Side-chain changes in a nanobody against a Colwellia AlpA family phage regulatory protein

Target sequence: MNQPNQATQLLETIGVAPIYDRIVKEAERESITKISRSKCFQLEKTNQHPKRVRLSSHSVGWRLSALLKFVESLQDV

Starting nanobody: QVQLVESGGGLVQAGDSLRLSCAASGRTLSPYFMGWFRQALGKEREFVAVIIWSDGSTYYTDSVKGRFTISRDNAKNTVYLQMNSLKPEDTAVYYCARRSLYISGSVVYYFGYIYWGQGTQVTVSS

A model of the two together, with the target as the first chain:
Amino acid sequence: MNQPNQATQLLETIGVAPIYDRIVKEAERESITKISRSKCFQLEKTNQHPKRVRLSSHSVGWRLSALLKFVESLQDV
Amino acid sequence: QVQLVESGGGLVQAGDSLRLSCAASGRTLSPYFMGWFRQALGKEREFVAVIIWSDGSTYYTDSVKGRFTISRDNAKNTVYLQMNSLKPEDTAVYYCARRSLYISGSVVYYFGYIYWGQGTQVTVSS
């Protein structure tokens, strides 16, 4: 008898729906990273911050997954 | 990057005990959960045990209940698997698994993927 994979059942029971990536605007980006707008811009220029992505001719944002990976990558001092 | 480092595997005889450790190195974001999976030769990776970080709840696959105990050390960002009364069918590569979360203000962000360690071999001879 085939039983469902227990890992799959348990993960469904623990129950966080898949976390889809999304685009984050400036206010939420600053809330996530705790880096001011001006510092964020400076770090992006030196490839030390996730790059903006264009949403339209007048709108940019950041991928949430990139911001979380960036926060995770920061070293403890 | 968070890296997961397992240790404590080895070759033992049936009836012996082993204690596996898994330490998260690098950035110390909170886990949503950490746990153990295992993969025997020629088989799919299967769930063994998990601990939910928010309340300490633990869950086990049926074949290890009463023999294995998962525990954690929040200060060391480490999870342990105490494996007692080992059997030859417990022979496998044991992988540490983690899904992280990040809290900013009142908002919780869940990572979209599970981090896996490189694995530690456990071999139980009869």

The site is a largely hydrophobic surface formed by target helix residues Leu10, Leu11, Ile14, Ile32, Leu64, Leu68 and Val71, with Val16 and Ile19 on a loop. Polar target residues include Glu28, Ser31, Lys34, Glu72 and Asp76. The nanobody meets it with all three CDR loops and some framework, and its residues are numbered sequentially, without an antibody scheme. All structures and effects on binding here are a model's predictions, plausible but unmeasured. Each variant changes the nanobody and is compared with the working design, the best so far.

L29I with Y110K gives a far poorer predicted binder. In the starting design, Leu29 in CDR1 rests against target Glu72, and Tyr110 in CDR3 against target Ile19. Lysine puts a charge where a ring covered a hydrophobic side chain, a plausible cost. The variant has no reliable pose, so its new contacts are unknown.

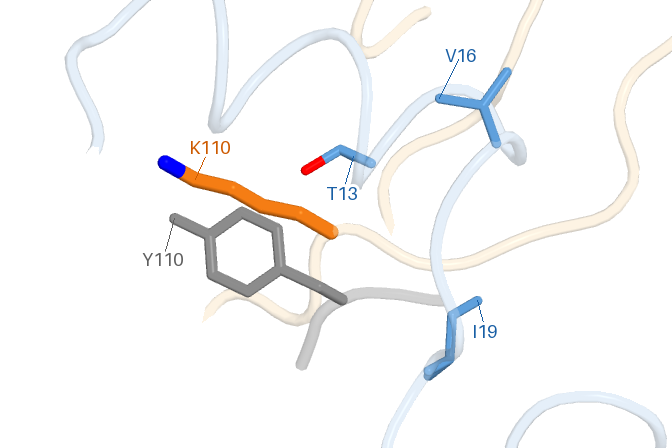
Y110K near target Val16 and Ile19, with the old side chain gray, the new one orange and target residues blue, as in all close-ups. Dashes in these pictures mark polar contacts in a single prediction; some don't hold up in repeat predictions, and the text doesn't count them.

With S104L and Y115E, predicted binding is much weaker. Binder Ser104 hydrogen bonds to target Lys34 and the backbone of Ser31, which leucine's side chain cannot do. Binder Tyr115 lies against target Glu72 and hydrogen bonds to it, so a glutamate there would likely be repelled.

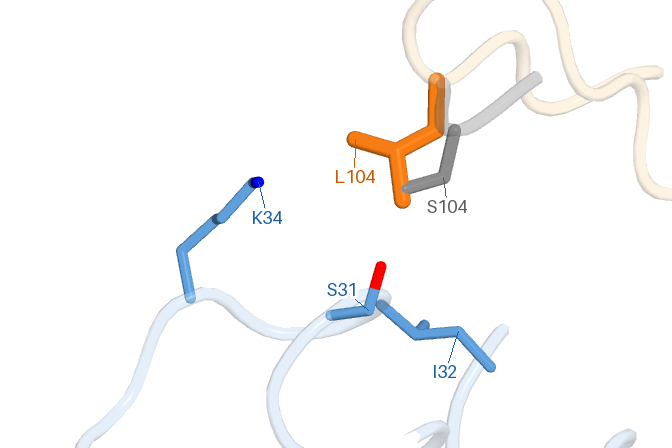
S104L beside target Ser31, Ile32 and Lys34.

The pair T28H and S104Q is computed to be strongly unfavorable. Binder Thr28 has no consistent contact to lose. Glutamine can still hydrogen bond, but may be too long for serine's place beside target Ser31 and Lys34.

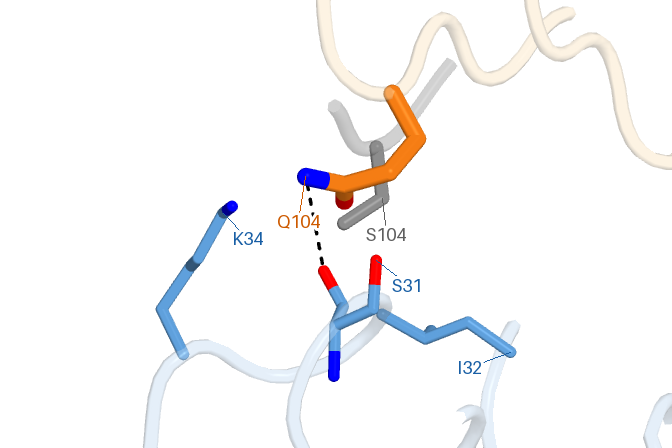
S104Q with target Ser31, Ile32 and Lys34.

Combining Y102V, Y109R and F111A makes the modelled interface deteriorate sharply. These CDR3 rings together cover target Ile32, Leu64, Leu68 and Val71. Binder Tyr102 also hydrogen bonds to the target's Ile32 backbone, and Tyr109 to its Glu28. Two small side chains and a charged one probably leave that patch poorly covered.

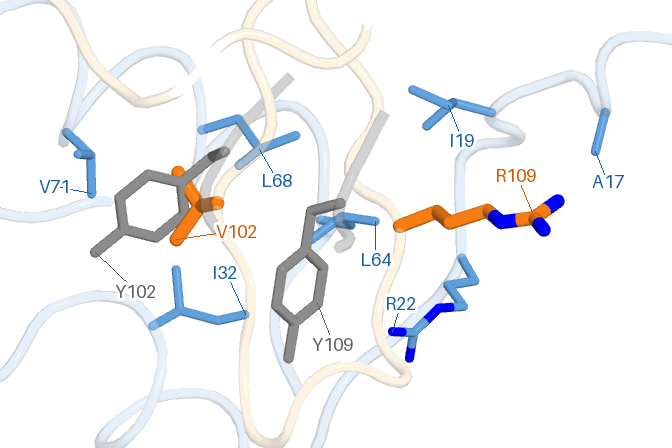
Y109R and Y102V among target Ile32, Leu64, Leu68 and Val71.

S104W plus F111V yields a much poorer predicted binder. Tryptophan may crowd the serine's spot by target Ser31, while valine has less reach than the phenylalanine lying on target Leu68 and Glu72. Either could explain why no dependable pose emerges.

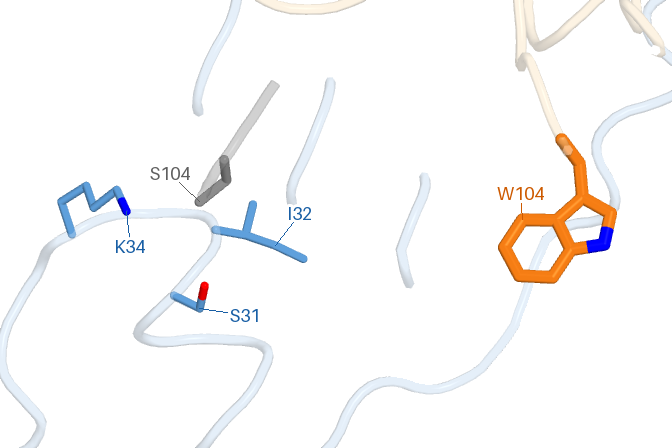
S104W, overlaid on the earlier pose, near target Ser31 and Lys34.

For Y102I and Y115N, predicted binding is far weaker. Isoleucine stays hydrophobic but has no hydroxyl to offer the target's Ile32 backbone. Asparagine stays polar but may fall short of target Glu72. Each keeps only part of what tyrosine provides.

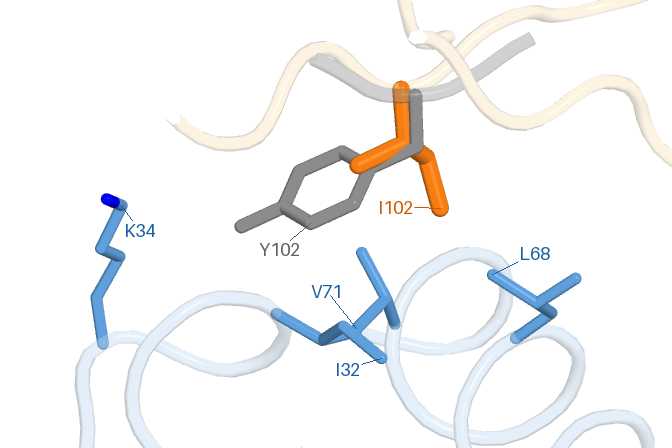
Y102I near target Ile32, Leu68 and Val71.

With T28R, G105D and G112N, the modelled interface improves. Binder Gly105 had no consistent contact, whereas Asp105 hydrogen bonds to target Ser31 and forms a salt bridge with Lys34. Binder Asn112 settles against target Ile19, which glycine only grazed. Binder Arg28 just brushes target Asp76, and binder Val2 loses its contact with Glu72. The new charge pair is an appealing explanation, though the changes are not separated. All three enter the working design.

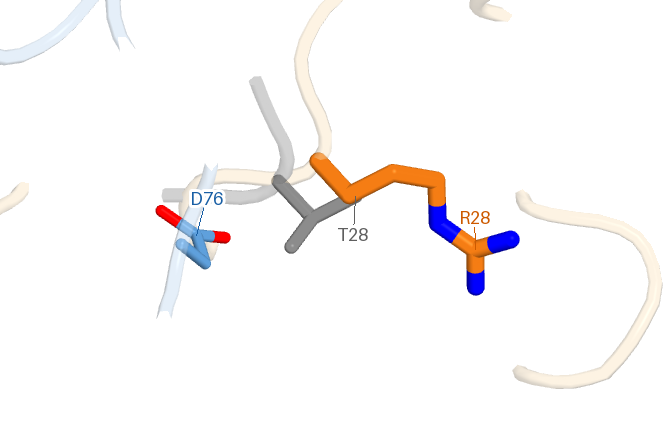
T28R near target Asp76.

On this background, Y102V with Y109R is computed to be highly unfavorable. Binder Phe111 stays this time, so keeping it does not make up for the two tyrosines. Arginine could in principle pair with target Glu28, but is probably a poor cover for Ile32, Leu64 and Leu68.

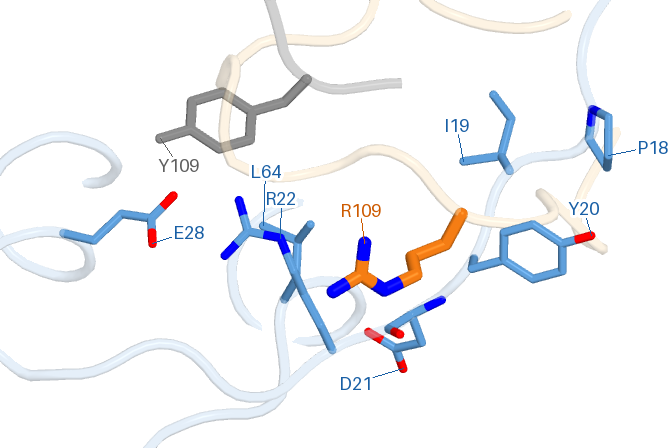
Y109R, overlaid on the earlier pose, near target Arg22, Glu28 and Leu64.

D105I, Y109H and F111R together give much weaker predicted binding. Isoleucine cannot keep the salt bridge to target Lys34, histidine is smaller and more polar than tyrosine, and arginine brings charge to where phenylalanine covered target Leu68. Their separate costs are unknown.

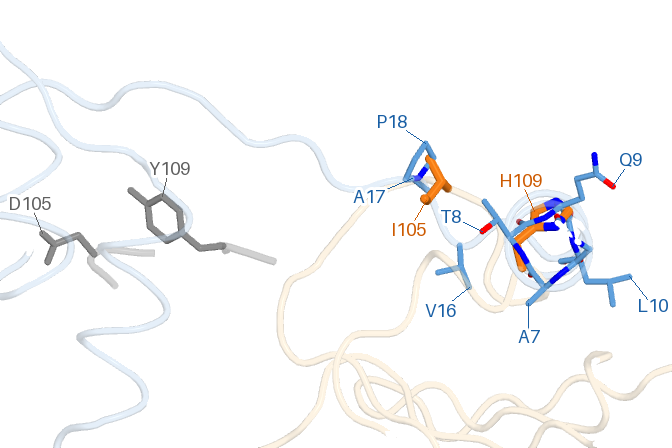
Y109H and D105I, overlaid on the earlier pose, with target Ala7, Leu10 and Val16.

L29I with Y32Q leaves predicted binding about the same. Binder Ile29 rests on target Glu72 as leucine did, and Gln32 grazes target Val16, where Tyr32 no longer held a steady contact. Elsewhere, binder Arg28 gains a salt bridge with target Asp76 and binder Phe37 meets target Leu10, without a net benefit. The changes are not kept, but tolerance of L29I here points to Y110K as the likelier problem in their earlier pairing.

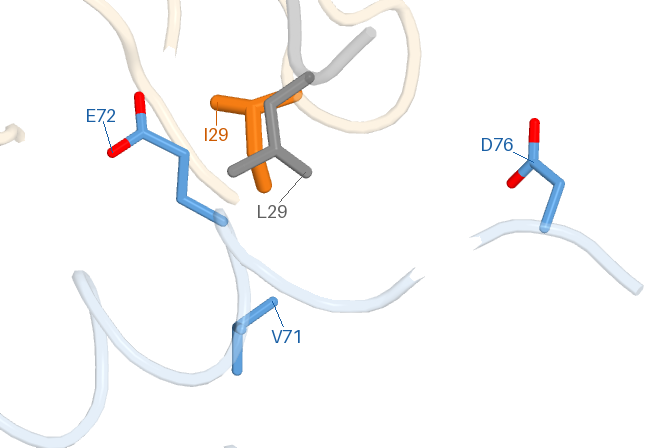
L29I near target Val71, Glu72 and Asp76.

After Y59H and Y109D, the modelled interface deteriorates badly. Tyr59 in CDR2 lies on target Ile14 in the working design, and histidine offers a more polar surface. Aspartate at binder position 109 would face hydrophobic residues and the like charge of target Glu28, which looks especially costly.

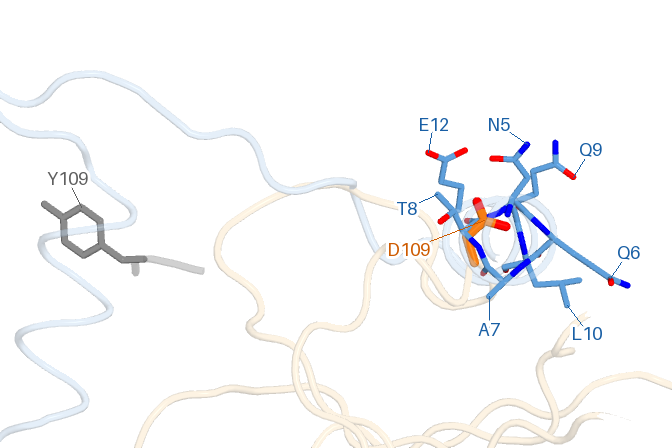
Y109D, overlaid on the earlier pose, with target Ala7, Thr8 and Leu10.

The variant carrying Y110E and Y115N is a far poorer predicted binder. It removes the rings on target Ile19 and Glu72. Both charges have now appeared at binder position 110 without a reliable pose, consistent with Ile19 preferring a nonpolar neighbor.

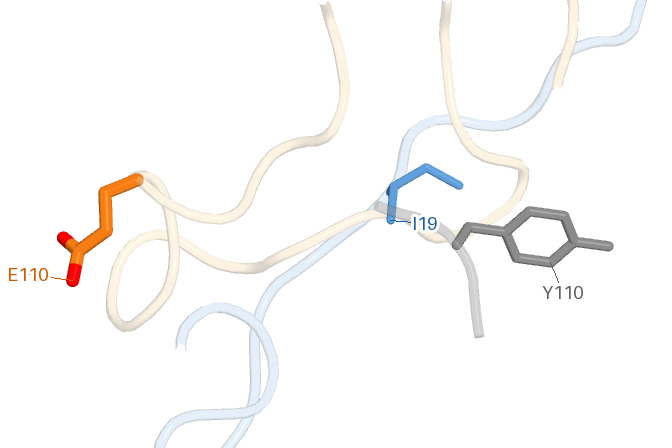
Y110E, overlaid on the earlier pose, beside target Ile19.

Y59R with Y109R is computed to be very unfavorable. Both put a flexible, charged side chain where a ring met hydrophobic target surface, Ile14 in one case and Ile32, Leu64 and Leu68 in the other. Burying those charges may be the difficulty.

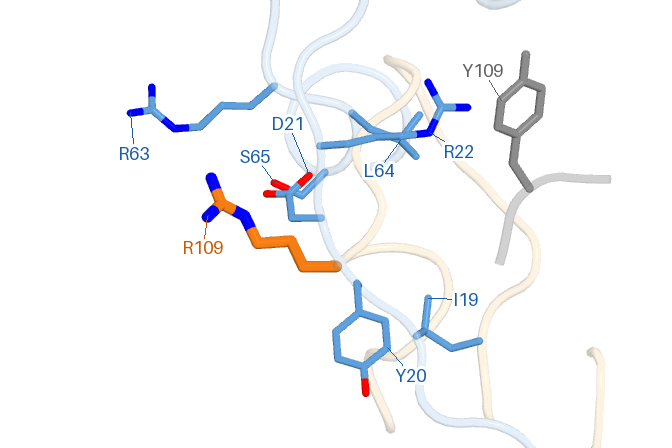
Y109R, overlaid on the earlier pose, near target Ile19, Arg22 and Leu64.

With R27K and Y109I, predicted binding weakens greatly. Binder Arg27 now forms a salt bridge with target Asp76, and lysine keeps the charge with fewer hydrogen-bonding options. Isoleucine at binder position 109 is hydrophobic but lacks tyrosine's flat shape and its bond to target Glu28, so hydrophobicity alone may not suffice.

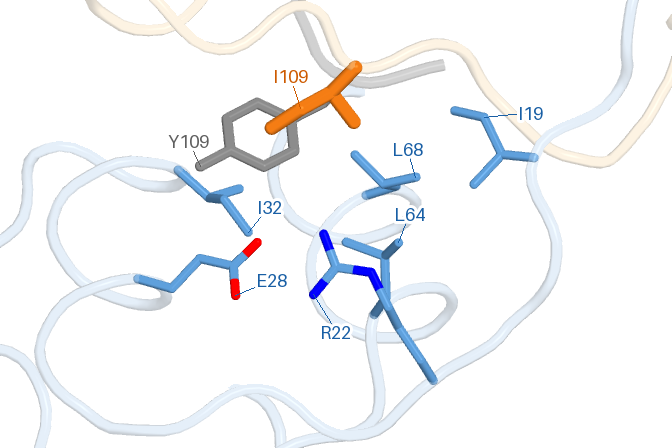
Y109I among target Glu28, Ile32, Leu64 and Leu68.

Y59V and F111D make the modelled interface deteriorate severely. Valine has less surface to offer target Ile14. Aspartate replaces the ring on target Leu68 and Glu72, probably losing hydrophobic contact and adding repulsion at once.

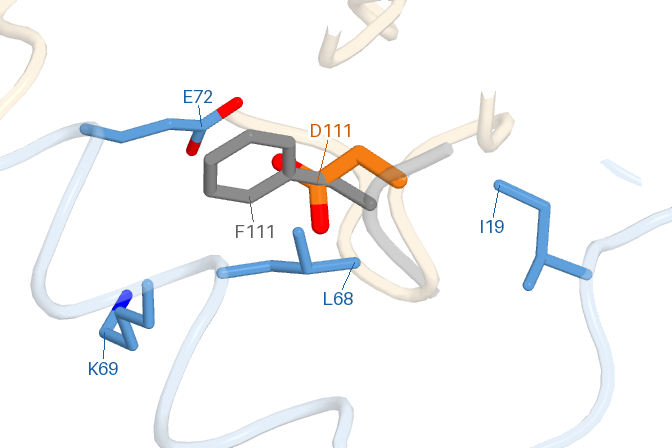
F111D near target Leu68, Lys69 and Glu72.

The combination R27Q, R28S and Y109R is a much poorer predicted binder. It strips both CDR1 charges near target Asp76. Since every variant with Y109R has fared as badly, it says little about those two arginines.

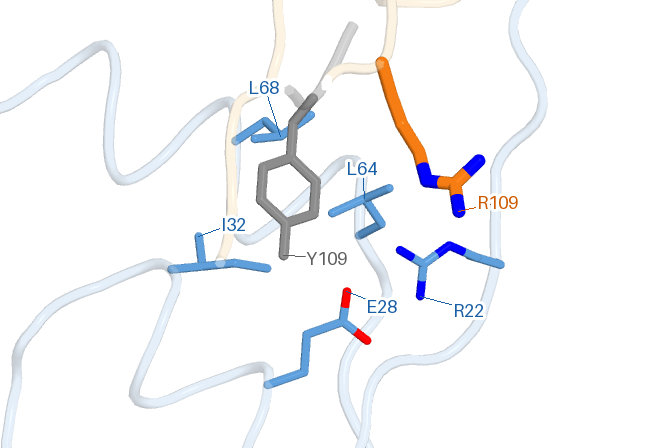
Y109R, overlaid on the earlier pose, with target Glu28, Ile32 and Leu68.

For S100V with Y109F, predicted binding is far weaker. Phenylalanine keeps the ring and drops only the hydroxyl, which suggests the hydrogen bond to target Glu28 matters. However, binder Ser100, though it has no steady target contact, could help shape CDR3, so a branched valine there may also be responsible.

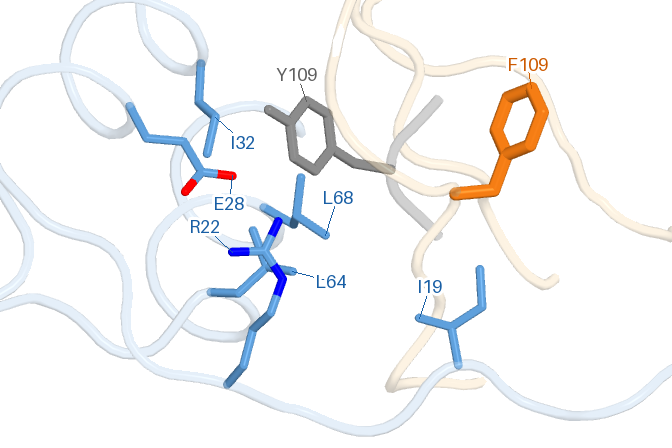
Y109F among target Glu28, Ile32, Leu64 and Leu68.

N112F with Y113T produces a better predicted binder. Where Asn112 met only target Ile19, Phe112 also reaches Tyr20, Asp21, Leu64, Ser65 and Leu68, apparently filling space between the target's loop and helix. Binder Tyr113 only skimmed target Lys69 and Glu72, and threonine still skims Glu72. Elsewhere, binder Ile52 gains target Val16 and Trp116 gains Ala7, while Tyr102 loses Leu68. The new ring is the likelier source of the gain, though it is not tested alone. Both changes join the working design.

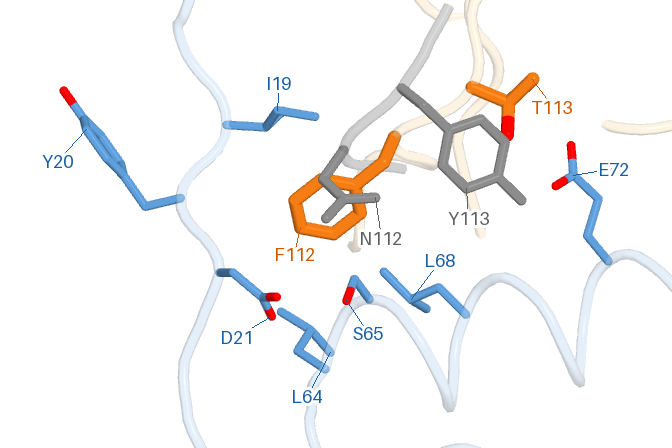
N112F and Y113T with target Ile19, Tyr20, Leu64, Leu68 and Glu72.

With Y59M and S104A, predicted binding is stronger. Binder Met59 only lightly touches target Ile14 and Val16, and Ala104 gives up serine's hydrogen bonds for slight contact with target Ser31 and Ile32. Binder Thr113 gains a hydrogen bond to target Glu72, Phe37 shifts from target Ala7 to Leu10, and Phe47 and Ile52 lose Leu10 and Val16 respectively. These contacts do not clearly explain the gain. Alanine may be tolerated because it is small, unlike the other replacements at 104, and because binder Asp105 already engages Ser31 and Lys34. Both changes are kept.

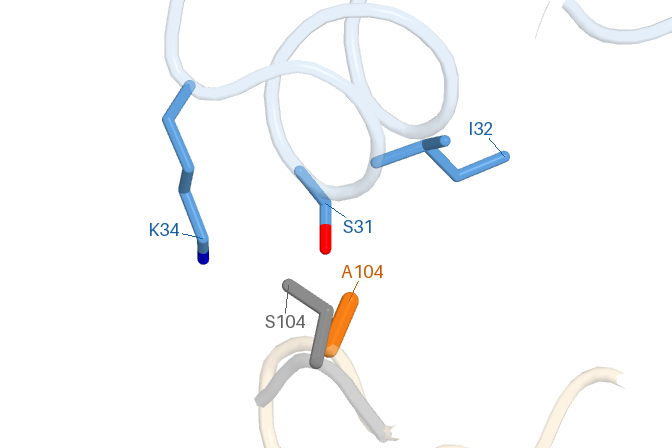
S104A beside target Ser31, Ile32 and Lys34.

This is the best design overall, a far better predicted binder than the start, with a confidently modelled interface. Its net changes are T28R, Y59M, S104A, G105D, G112F and Y113T.

Final nanobody: QVQLVESGGGLVQAGDSLRLSCAASGRRLSPYFMGWFRQALGKEREFVAVIIWSDGSTMYTDSVKGRFTISRDNAKNTVYLQMNSLKPEDTAVYYCARRSLYIADSVVYYFFTIYWGQGTQVTVSS

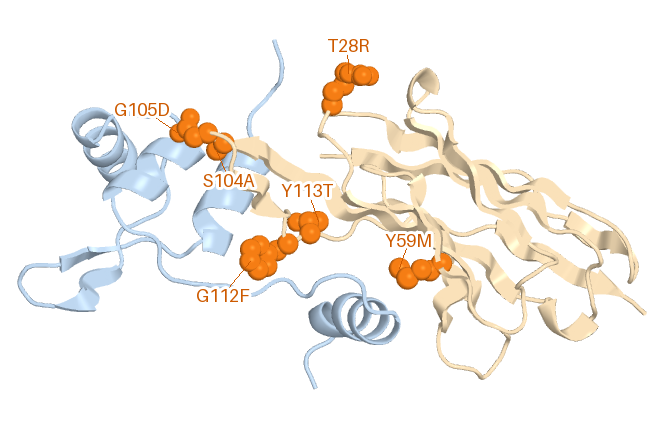
The final complex, with the target pale blue, the binder pale orange and side chains that differ from the start as orange spheres.

For this target, the predictions favor an aromatic CDR3 spread over the hydrophobic patch. Binder Tyr102 and Tyr109 cover target Ile32 and its neighbors while hydrogen bonding to the Ile32 backbone and Glu28 respectively. Tyr110 and Phe112 cover target Ile19, Phe111 and Phe112 cover Leu68, and Tyr115 lies along Glu72. Binder Phe33, Phe37, Phe47 and Ile114 supply nonpolar contact to the target helix bearing Leu10, Leu11 and Ile14.

Around that core, the predictions favor matched polar groups: binder Asp105 for target Ser31 and Lys34, Arg27 for Asp76 and the nearby backbone, and hydroxyls at 113 and 115 for Glu72. Binder position 104 appears to need a small side chain, while 29 and 32 allow some variation. The things to avoid are shrinking or charging the rings at 102, 109, 110, 111 and 115, adding bulk at 104, and placing acids beside target Glu28 or Glu72. Every variant combines several changes, so these preferences are inferred from recurring patterns.